Designing a minibinder for 4a-hydroxytetrahydrobiopterin dehydratase

The target, from Acidobacteriota: MTWIEKDNALEREIRTPDFLSAFNLVSRLVAPAEALNHHPDVAFGWGYVRIRLTTHDAGGLTDKDRTLAARIDEAIKPFAG

The starting binder: MKKKSWEFELEVLGIKFKFSLTEEDLDKMGNLTIEEIKEMMKRFGETLAKKYNAEFTFTFRSKED

Computed backbone of the complex, before any changes:
């Protein structure tokens, strides 16, 4: 588990070797977000991906965020180890 | 003080993907250009929109600090 709780959100940063690796990782986030009908905020660039999960309507964390975090962990497992 | 950067924002299926590059980042990428990266982001949005029968928006902005 590498998610940290910060500012009423769960955040994870994954380091990647380059831009294309980061882009490929980001592409894997779509399926879990759609399956749960709950969307992350995603920032990425050369060598990194940052994912932020929060429930905007609630102004903070809910079980939706924790469930999505677990599903994302499974989806990116080959990249993050 | 003169730092050039680019921001890409793609929204599809309610997911906001924000991507930022600086001139330093471009130097690391070697032979990829801003236009090529822009096309990659657009194609990503188009592919997802087609796959899920959805729409997407794409915004590109250059900035200088």
């Amino acid at each position: 588990m590498t998610w940290i709780e910060k500012d009423n959100a769960l955040e994870r940063e994954i380091r990647t070797p380059d831009f294309l690796s980061a882009f490929n990782l980001v592409s894997r986030l779509v399926a879990p977000a759609e399956a749960l009908n709950h969307h992350p905020d995603v920032a990425f660039g050369w060598g990194y991906v940052r994912i932020r999960l929060t429930t905007h309507d609630a102004g903070g964390l809910t079980d939706k965020d924790r469930t999505l975090a677990a599903r994302i962990d499974e989806a990116i497992k080959p990249f993050a180890g | 003080m003169k730092k050039k950067s680019w921001e890409f924002e793609l929204e599809v299926l309610g997911i906001k993907f924000k991507f930022s590059l600086t001139e330093e980042d471009l130097d690391k990428m070697g032979n990829l250009t801003i236009e090529e990266i822009k096309e990659m982001m657009k194609r990503f949005g188009e592919t997802l929109a087609k796959k899920y029968n959805a729409e997407f928006t794409f915004t590109f902005r250059s900035k200088e600090d």

All structures and outcomes here come from computer predictions of the complex, and none has been measured.

Problem. The first variant combines L13→G, I15→V and F44→Y in the binder. Loop residue L13 touches target E34, strand residue I15 meets target V30, A33 and P40, and helix residue F44 lies against target F23 and S27. How does it compare with the start?

Solution. It underperforms in silico, and its position on the target is uncertain. Trimming two side chains and adding a hydroxyl to a third may weaken the nonpolar fit.

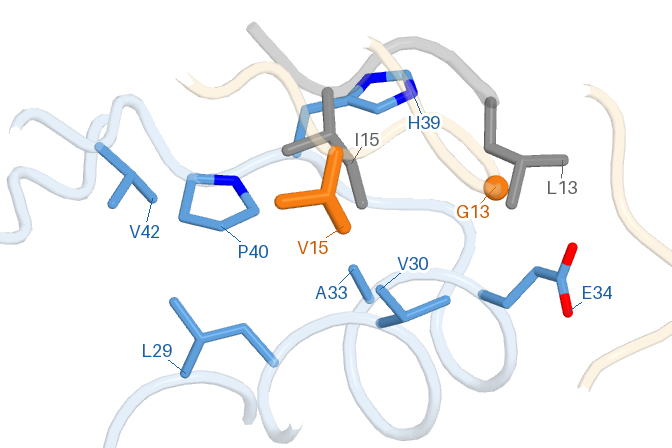
Binder I15→V and L13→G near target V30, A33, E34 and P40, with old side chains gray, new ones orange and target residues blue. Throughout, dashed lines are the polar contacts of just the one model drawn; a bond that most other predictions lack is treated as absent in the text.

Problem. Binder I15 sits among target V30, A33 and P40, while M40 touches target F19 and L20, and L48 touches target V30. What follows from I15→K, M40→L and L48→V?

Solution. The variant falls far below the start in silico, with no reliable placement. A charged lysine probably suits that nonpolar patch poorly, though the other substitutions may contribute.

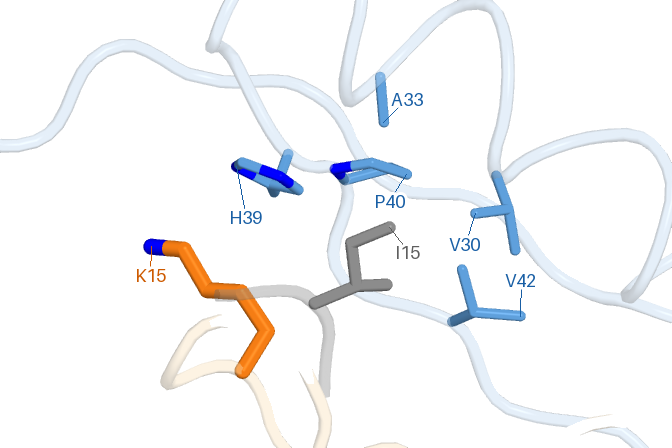
Binder I15→K beside target V30, A33 and P40.

Problem. Consider L13→M, I15→E and F44→L. The original binder residues meet the target helix at E34, at V30 and A33, and at F23 and S27, respectively. What happens?

Solution. This variant underperforms badly in silico and finds no dependable docking. Burying glutamate is usually costly, and leucine may cover less of target F23 than a ring does.

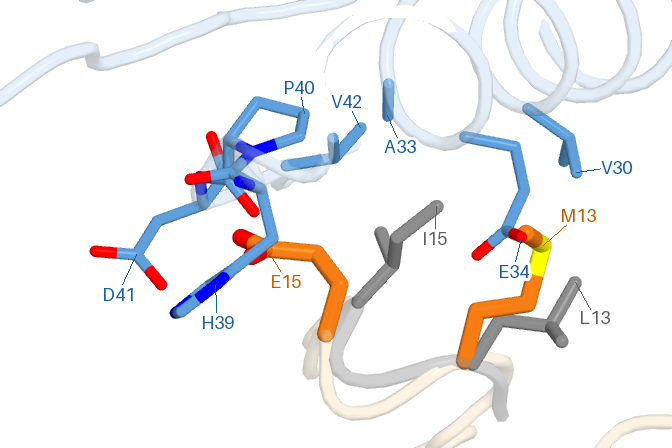
Binder I15→E and L13→M, laid onto the earlier design's pose, near target V30, A33, E34 and P40.

Problem. Binder G14 grazes target H39, and binder F19 contacts target F19, F44 and G45. Binder M29 and M40 also touch target F19, along with W46 and L20 respectively. How do G14→Y, F19→W, M29→L and M40→I fare?

Solution. They underperform by a wide margin in silico, leaving the complex uncertain. A bulky tryptophan and branched replacements for flexible methionines may crowd the space around target F19.

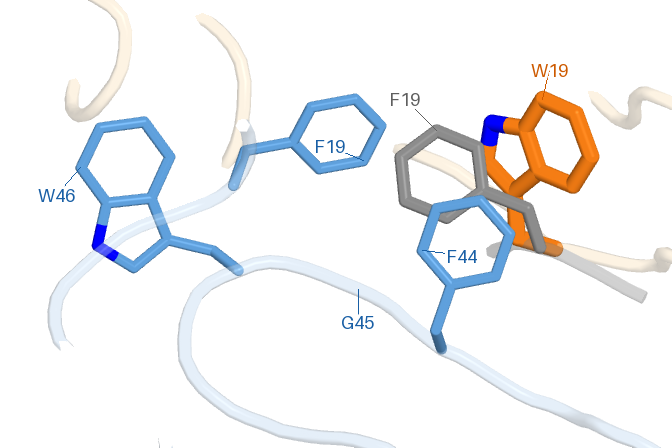
Binder F19→W near target F19, F44, G45 and W46.

Problem. Binder F17 rests on target V26 and V42, K18 forms backbone hydrogen bonds with target V42 and F44, and D25 touches target W46. What is the effect of F17→Y, K18→I and D25→I?

Solution. The variant underperforms in silico, and its contacts cannot be read reliably. One possible cause is tyrosine's hydroxyl, which would lack a partner among valine side chains.

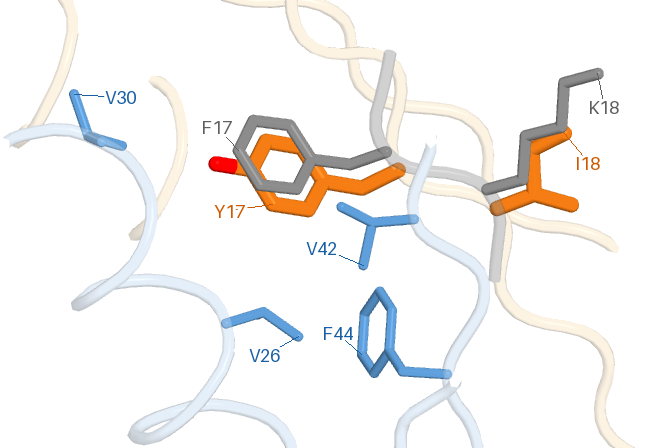
Binder F17→Y and K18→I near target V26, V30, V42 and F44.

Problem. Binder F19 contacts target F19, F44 and G45, L32 just brushes target F19, and R43 has no stable contact. What do F19→L, L32→M and R43→N do?

Solution. Together they greatly outperform the start in silico, and this becomes the best design so far. Binder L19 keeps target F19 and F44, M32 settles against target F19, and M40 gains target F23, while N43 makes no lasting contact. A smaller residue at 19 may let the methionines fit around the target's rings, but no substitution is tested alone.

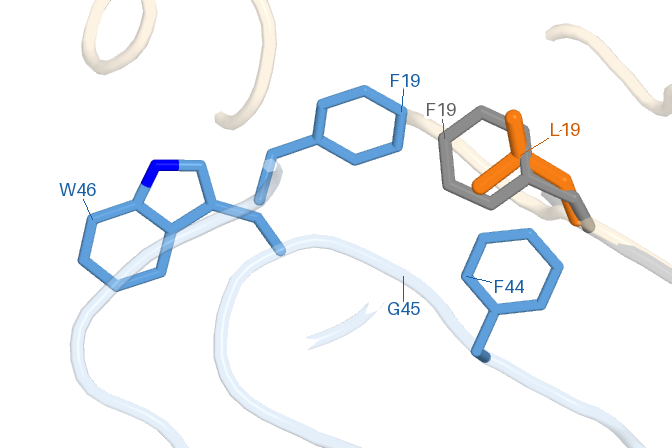
Binder F19→L near target F19, F44, G45 and W46.

Problem. In this new design, binder L13 touches target E34 and makes a backbone hydrogen bond to H39, D25 meets target W46, and Y52 meets target E34. How do L13→R, D25→I and Y52→M compare?

Solution. They underperform heavily in silico. Binder R13 keeps the hydrogen bond but loses target E34, despite their opposite charges. Binder I25 retains target W46, M52 touches target V30 and E34, and I37 gains target F19. These contacts do not explain so large a drop.

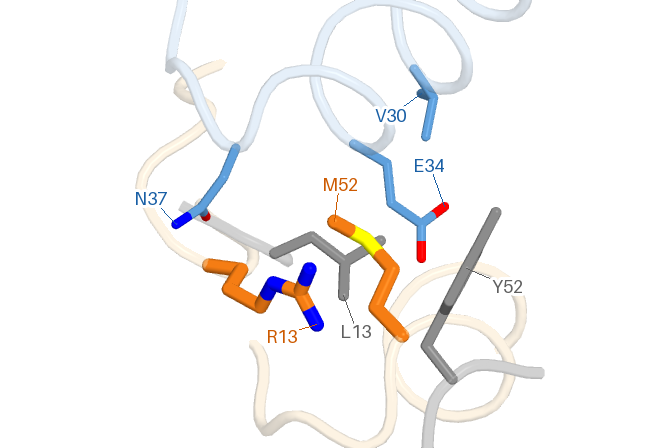
Binder L13→R and Y52→M near target V30, E34 and N37.

Problem. Binder I15 now contacts target V30, A33, H39 and P40, K18 pairs through its backbone with target V42 and F44, and L21 touches target G45. What comes of I15→V, K18→Y and L21→M?

Solution. In silico, the variant greatly underperforms the best design so far. Binder V15 loses target V30 and A33, while Y18 keeps the pairing and adds target A43. Binder M21 trades target G45 for F19, which M32 no longer touches. Valine may be too short to reach the helix, and M21 may displace M32.

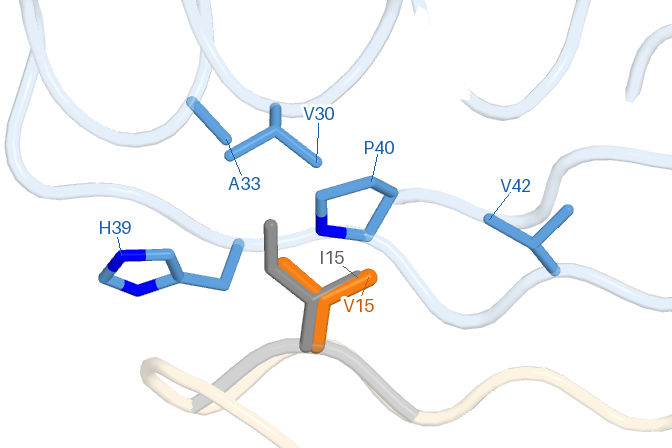
Binder I15→V near target V30, A33, H39 and P40.

Problem. Binder K18 bonds to the backbone of target V42 and F44, I37 skims target F19, and M1 and L26 have no stable contacts. What results from M1→N, K18→V, L26→F and I37→V?

Solution. The variant outperforms in silico and becomes the best design so far. Binder V18 keeps the backbone bonds, V37 still skims target F19, and N1 and F26 stay unengaged. Binder L21 gains target F19 and W46, while I15 loses target A33. Valine favors strands and may steady the pairing, although the credit belongs to the whole set.

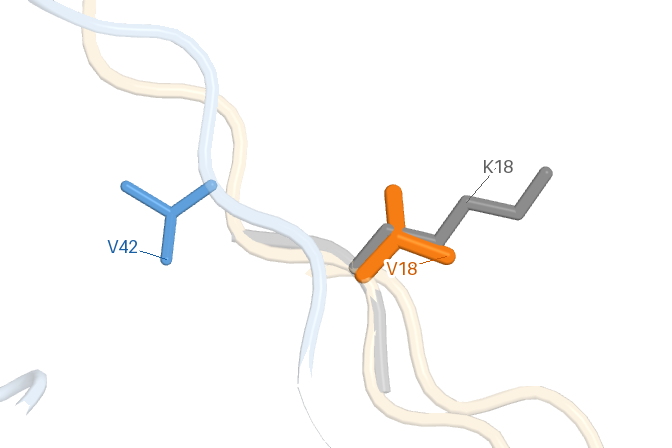
Binder K18→V beside target V42.

Problem. Binder F17 covers target V26 and V42, L21 meets target F19, G45 and W46, and Y52 lies against target V30 and E34. How does a variant with F17→L, L21→F and Y52→F do?

Solution. It underperforms severely in silico, with no trustworthy arrangement on the target. All the new residues are hydrophobic, so shape may matter: leucine could leave a gap at 17, and phenylalanine could overfill 21.

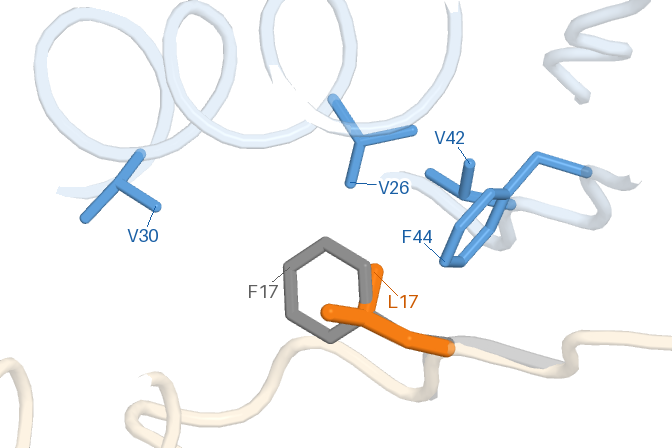
Binder F17→L near target V26, V30, V42 and F44.

Problem. Take F17→W, S20→A, D25→W and Y52→N. Binder F17 touches target V26 and V42, S20 bonds to the backbone of target F44, D25 meets target W46, and Y52 meets target V30 and E34. What is the result?

Solution. The variant trails far behind in silico and cannot be placed with confidence. The tryptophans may be too large, and asparagine offers target V30 little nonpolar surface.

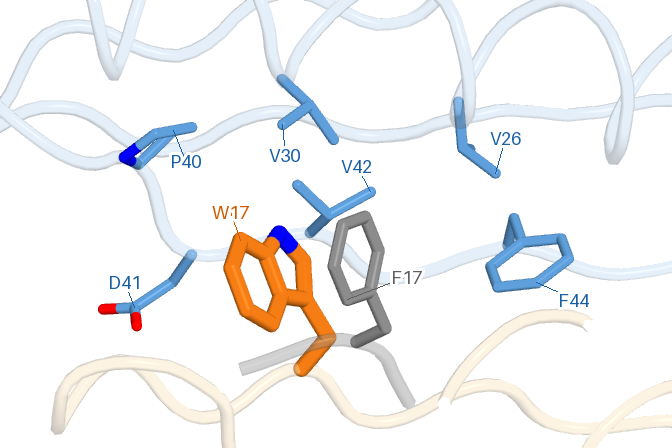
Binder F17→W, laid onto the earlier design's pose, near target V26, V30, V42 and F44.

Problem. Binder E24, N31 and A54 make no consistent contact with the target. What do E24→D, N31→D and A54→V change?

Solution. The variant roughly ties in silico, so the best design so far is kept. The new residues also stay clear of the target, which probably explains the tolerance.

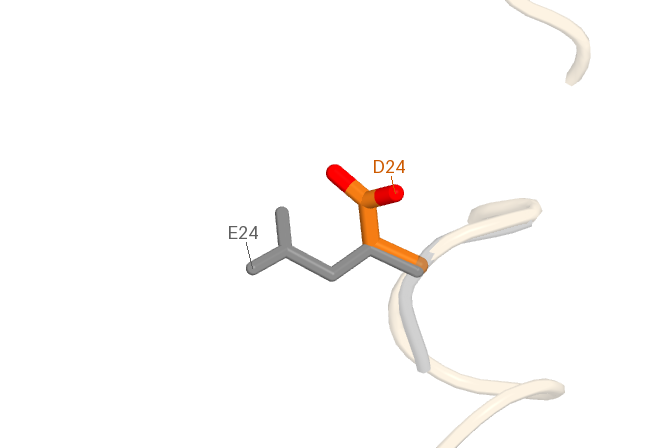
Binder E24→D, with no target residue close enough to draw.

Problem. Binder G14 lightly touches target H39 and P40, K16 pairs with the backbone of target V42, D25 meets target W46, and F44 meets target F23 and S27. How do G14→A, K16→E, D25→R and F44→K fare?

Solution. A steep decline follows in silico, and the docking becomes uncertain. Replacing a ring with a charge beside target F23 is a plausible cause, as is losing glycine's flexibility in the loop.

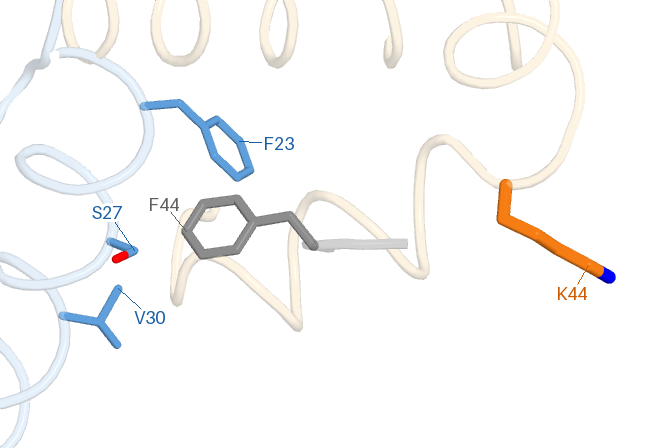
Binder F44→K, laid onto the earlier design's pose, near target F23, S27 and V30.

Problem. A variant carries K16→S, F17→Y, L21→F and F44→L. Binder K16 and F17 both engage target V42, L21 meets target F19, G45 and W46, and F44 meets target F23 and S27. Where does it rank?

Solution. It underperforms markedly in silico, without a well-defined complex. Y17, F21 and L44 each appeared in earlier variants that lost ground, suggesting a poor fit without singling one out.

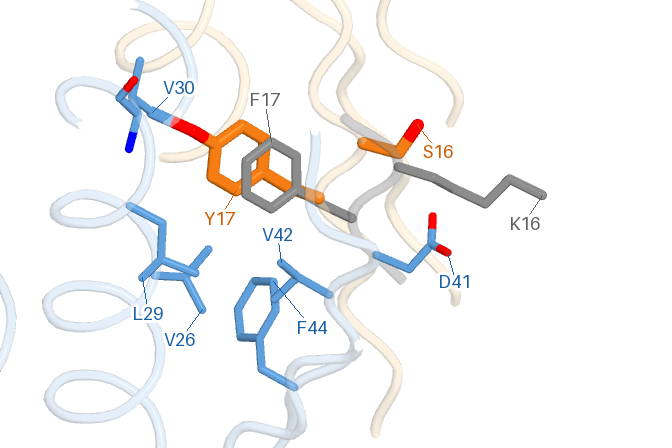
Binder F17→Y and K16→S near target V26, V30, D41 and V42.

Problem. Binder M40 and F44 share target F23, with M40 also reaching target F19 and L20. Binder K16 pairs with target V42, and D25 touches target W46. What happens with K16→R, D25→N, M40→Q and F44→H?

Solution. The variant greatly underperforms in silico, and no convincing placement emerges. Glutamine and histidine roughly preserve size, but their polar groups probably suit this hydrophobic surface poorly.

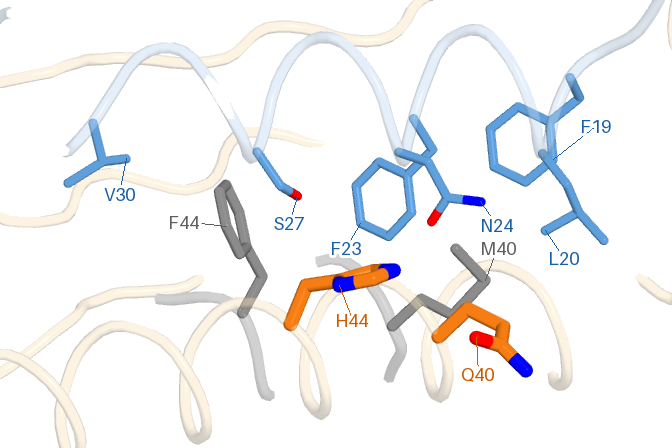
Binder F44→H and M40→Q near target F19, L20, F23 and S27.

Problem. Binder E24, D27 and D65 have no persistent target contacts. How do E24→D, D27→E and D65→N compare?

Solution. They perform about the same in silico, and are not carried forward. These mild substitutions create no contacts and likely leave the interface undisturbed.

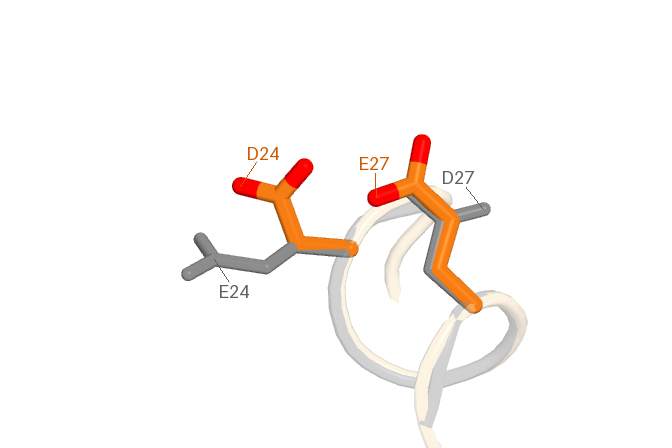
Binder E24→D and D27→E, with no target residue near enough to draw.

Problem. Binder D25 and M29 touch target W46, M29 and M40 touch target F19, and Y52 touches target V30 and E34. What is the effect of D25→A, M29→L, M40→F and Y52→W?

Solution. The variant underperforms sharply in silico, with its position unresolved. Leucine and phenylalanine may conform to the target's rings less readily than methionine, and tryptophan may not fit at 52.

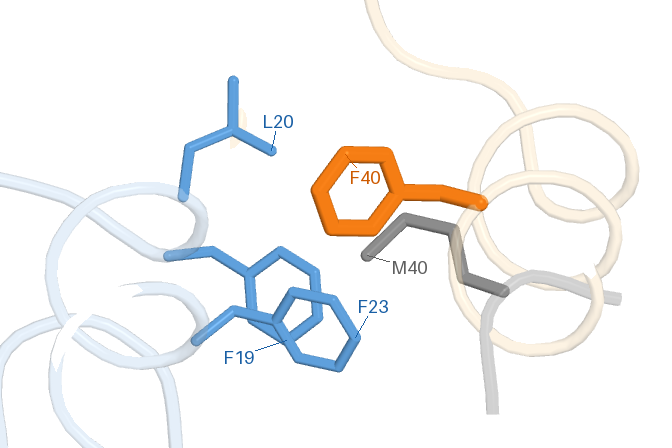
Binder M40→F near target F19, L20 and F23.

The best design overall carries F19→L, L32→M and R43→N, followed by M1→N, K18→V, L26→F and I37→V. It far outperforms the start in silico, and its interface is predicted with confidence.

Its sequence: NKKKSWEFELEVLGIKFVLSLTEEDFDKMGNMTIEEVKEMMKNFGETLAKKYNAEFTFTFRSKED

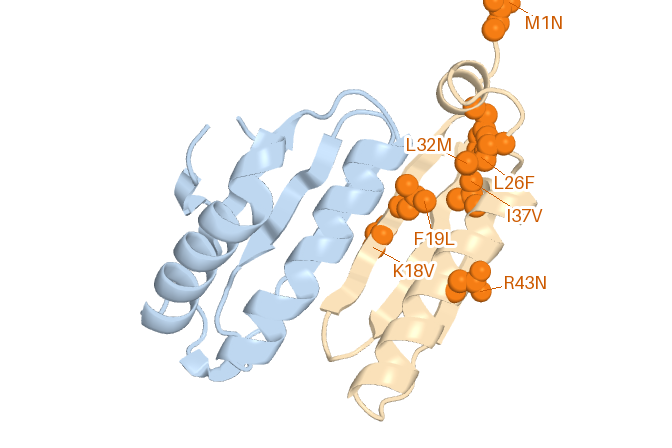
The final complex, with the target pale blue, the binder pale orange and the side chains that differ from the start as orange spheres.

The predictions favor a binder strand that pairs with the backbone of target V42 and F44 through positions 16, 18 and 20, with strand-forming valine at 18. Beside it, they favor binder L13 at target E34, I15 at target V30 and P40, and F17 over target V26 and V42. Around target F19, they favor leucines at 19 and 21 and flexible methionines at 29, 32 and 40. Binder D25 and K28 flank target W46, while M41, F44, L48 and Y52 follow the target helix from F23 to E34.

The predictions disfavor variants with charged or shorter residues at binder 15, polar ones at 40 or 44, larger rings at 17 or 19, or replacements for F17, L21, F44 and Y52 generally. Mild substitutions away from the target matter little. Because substitutions always come in groups, each preference for a single position remains an inference.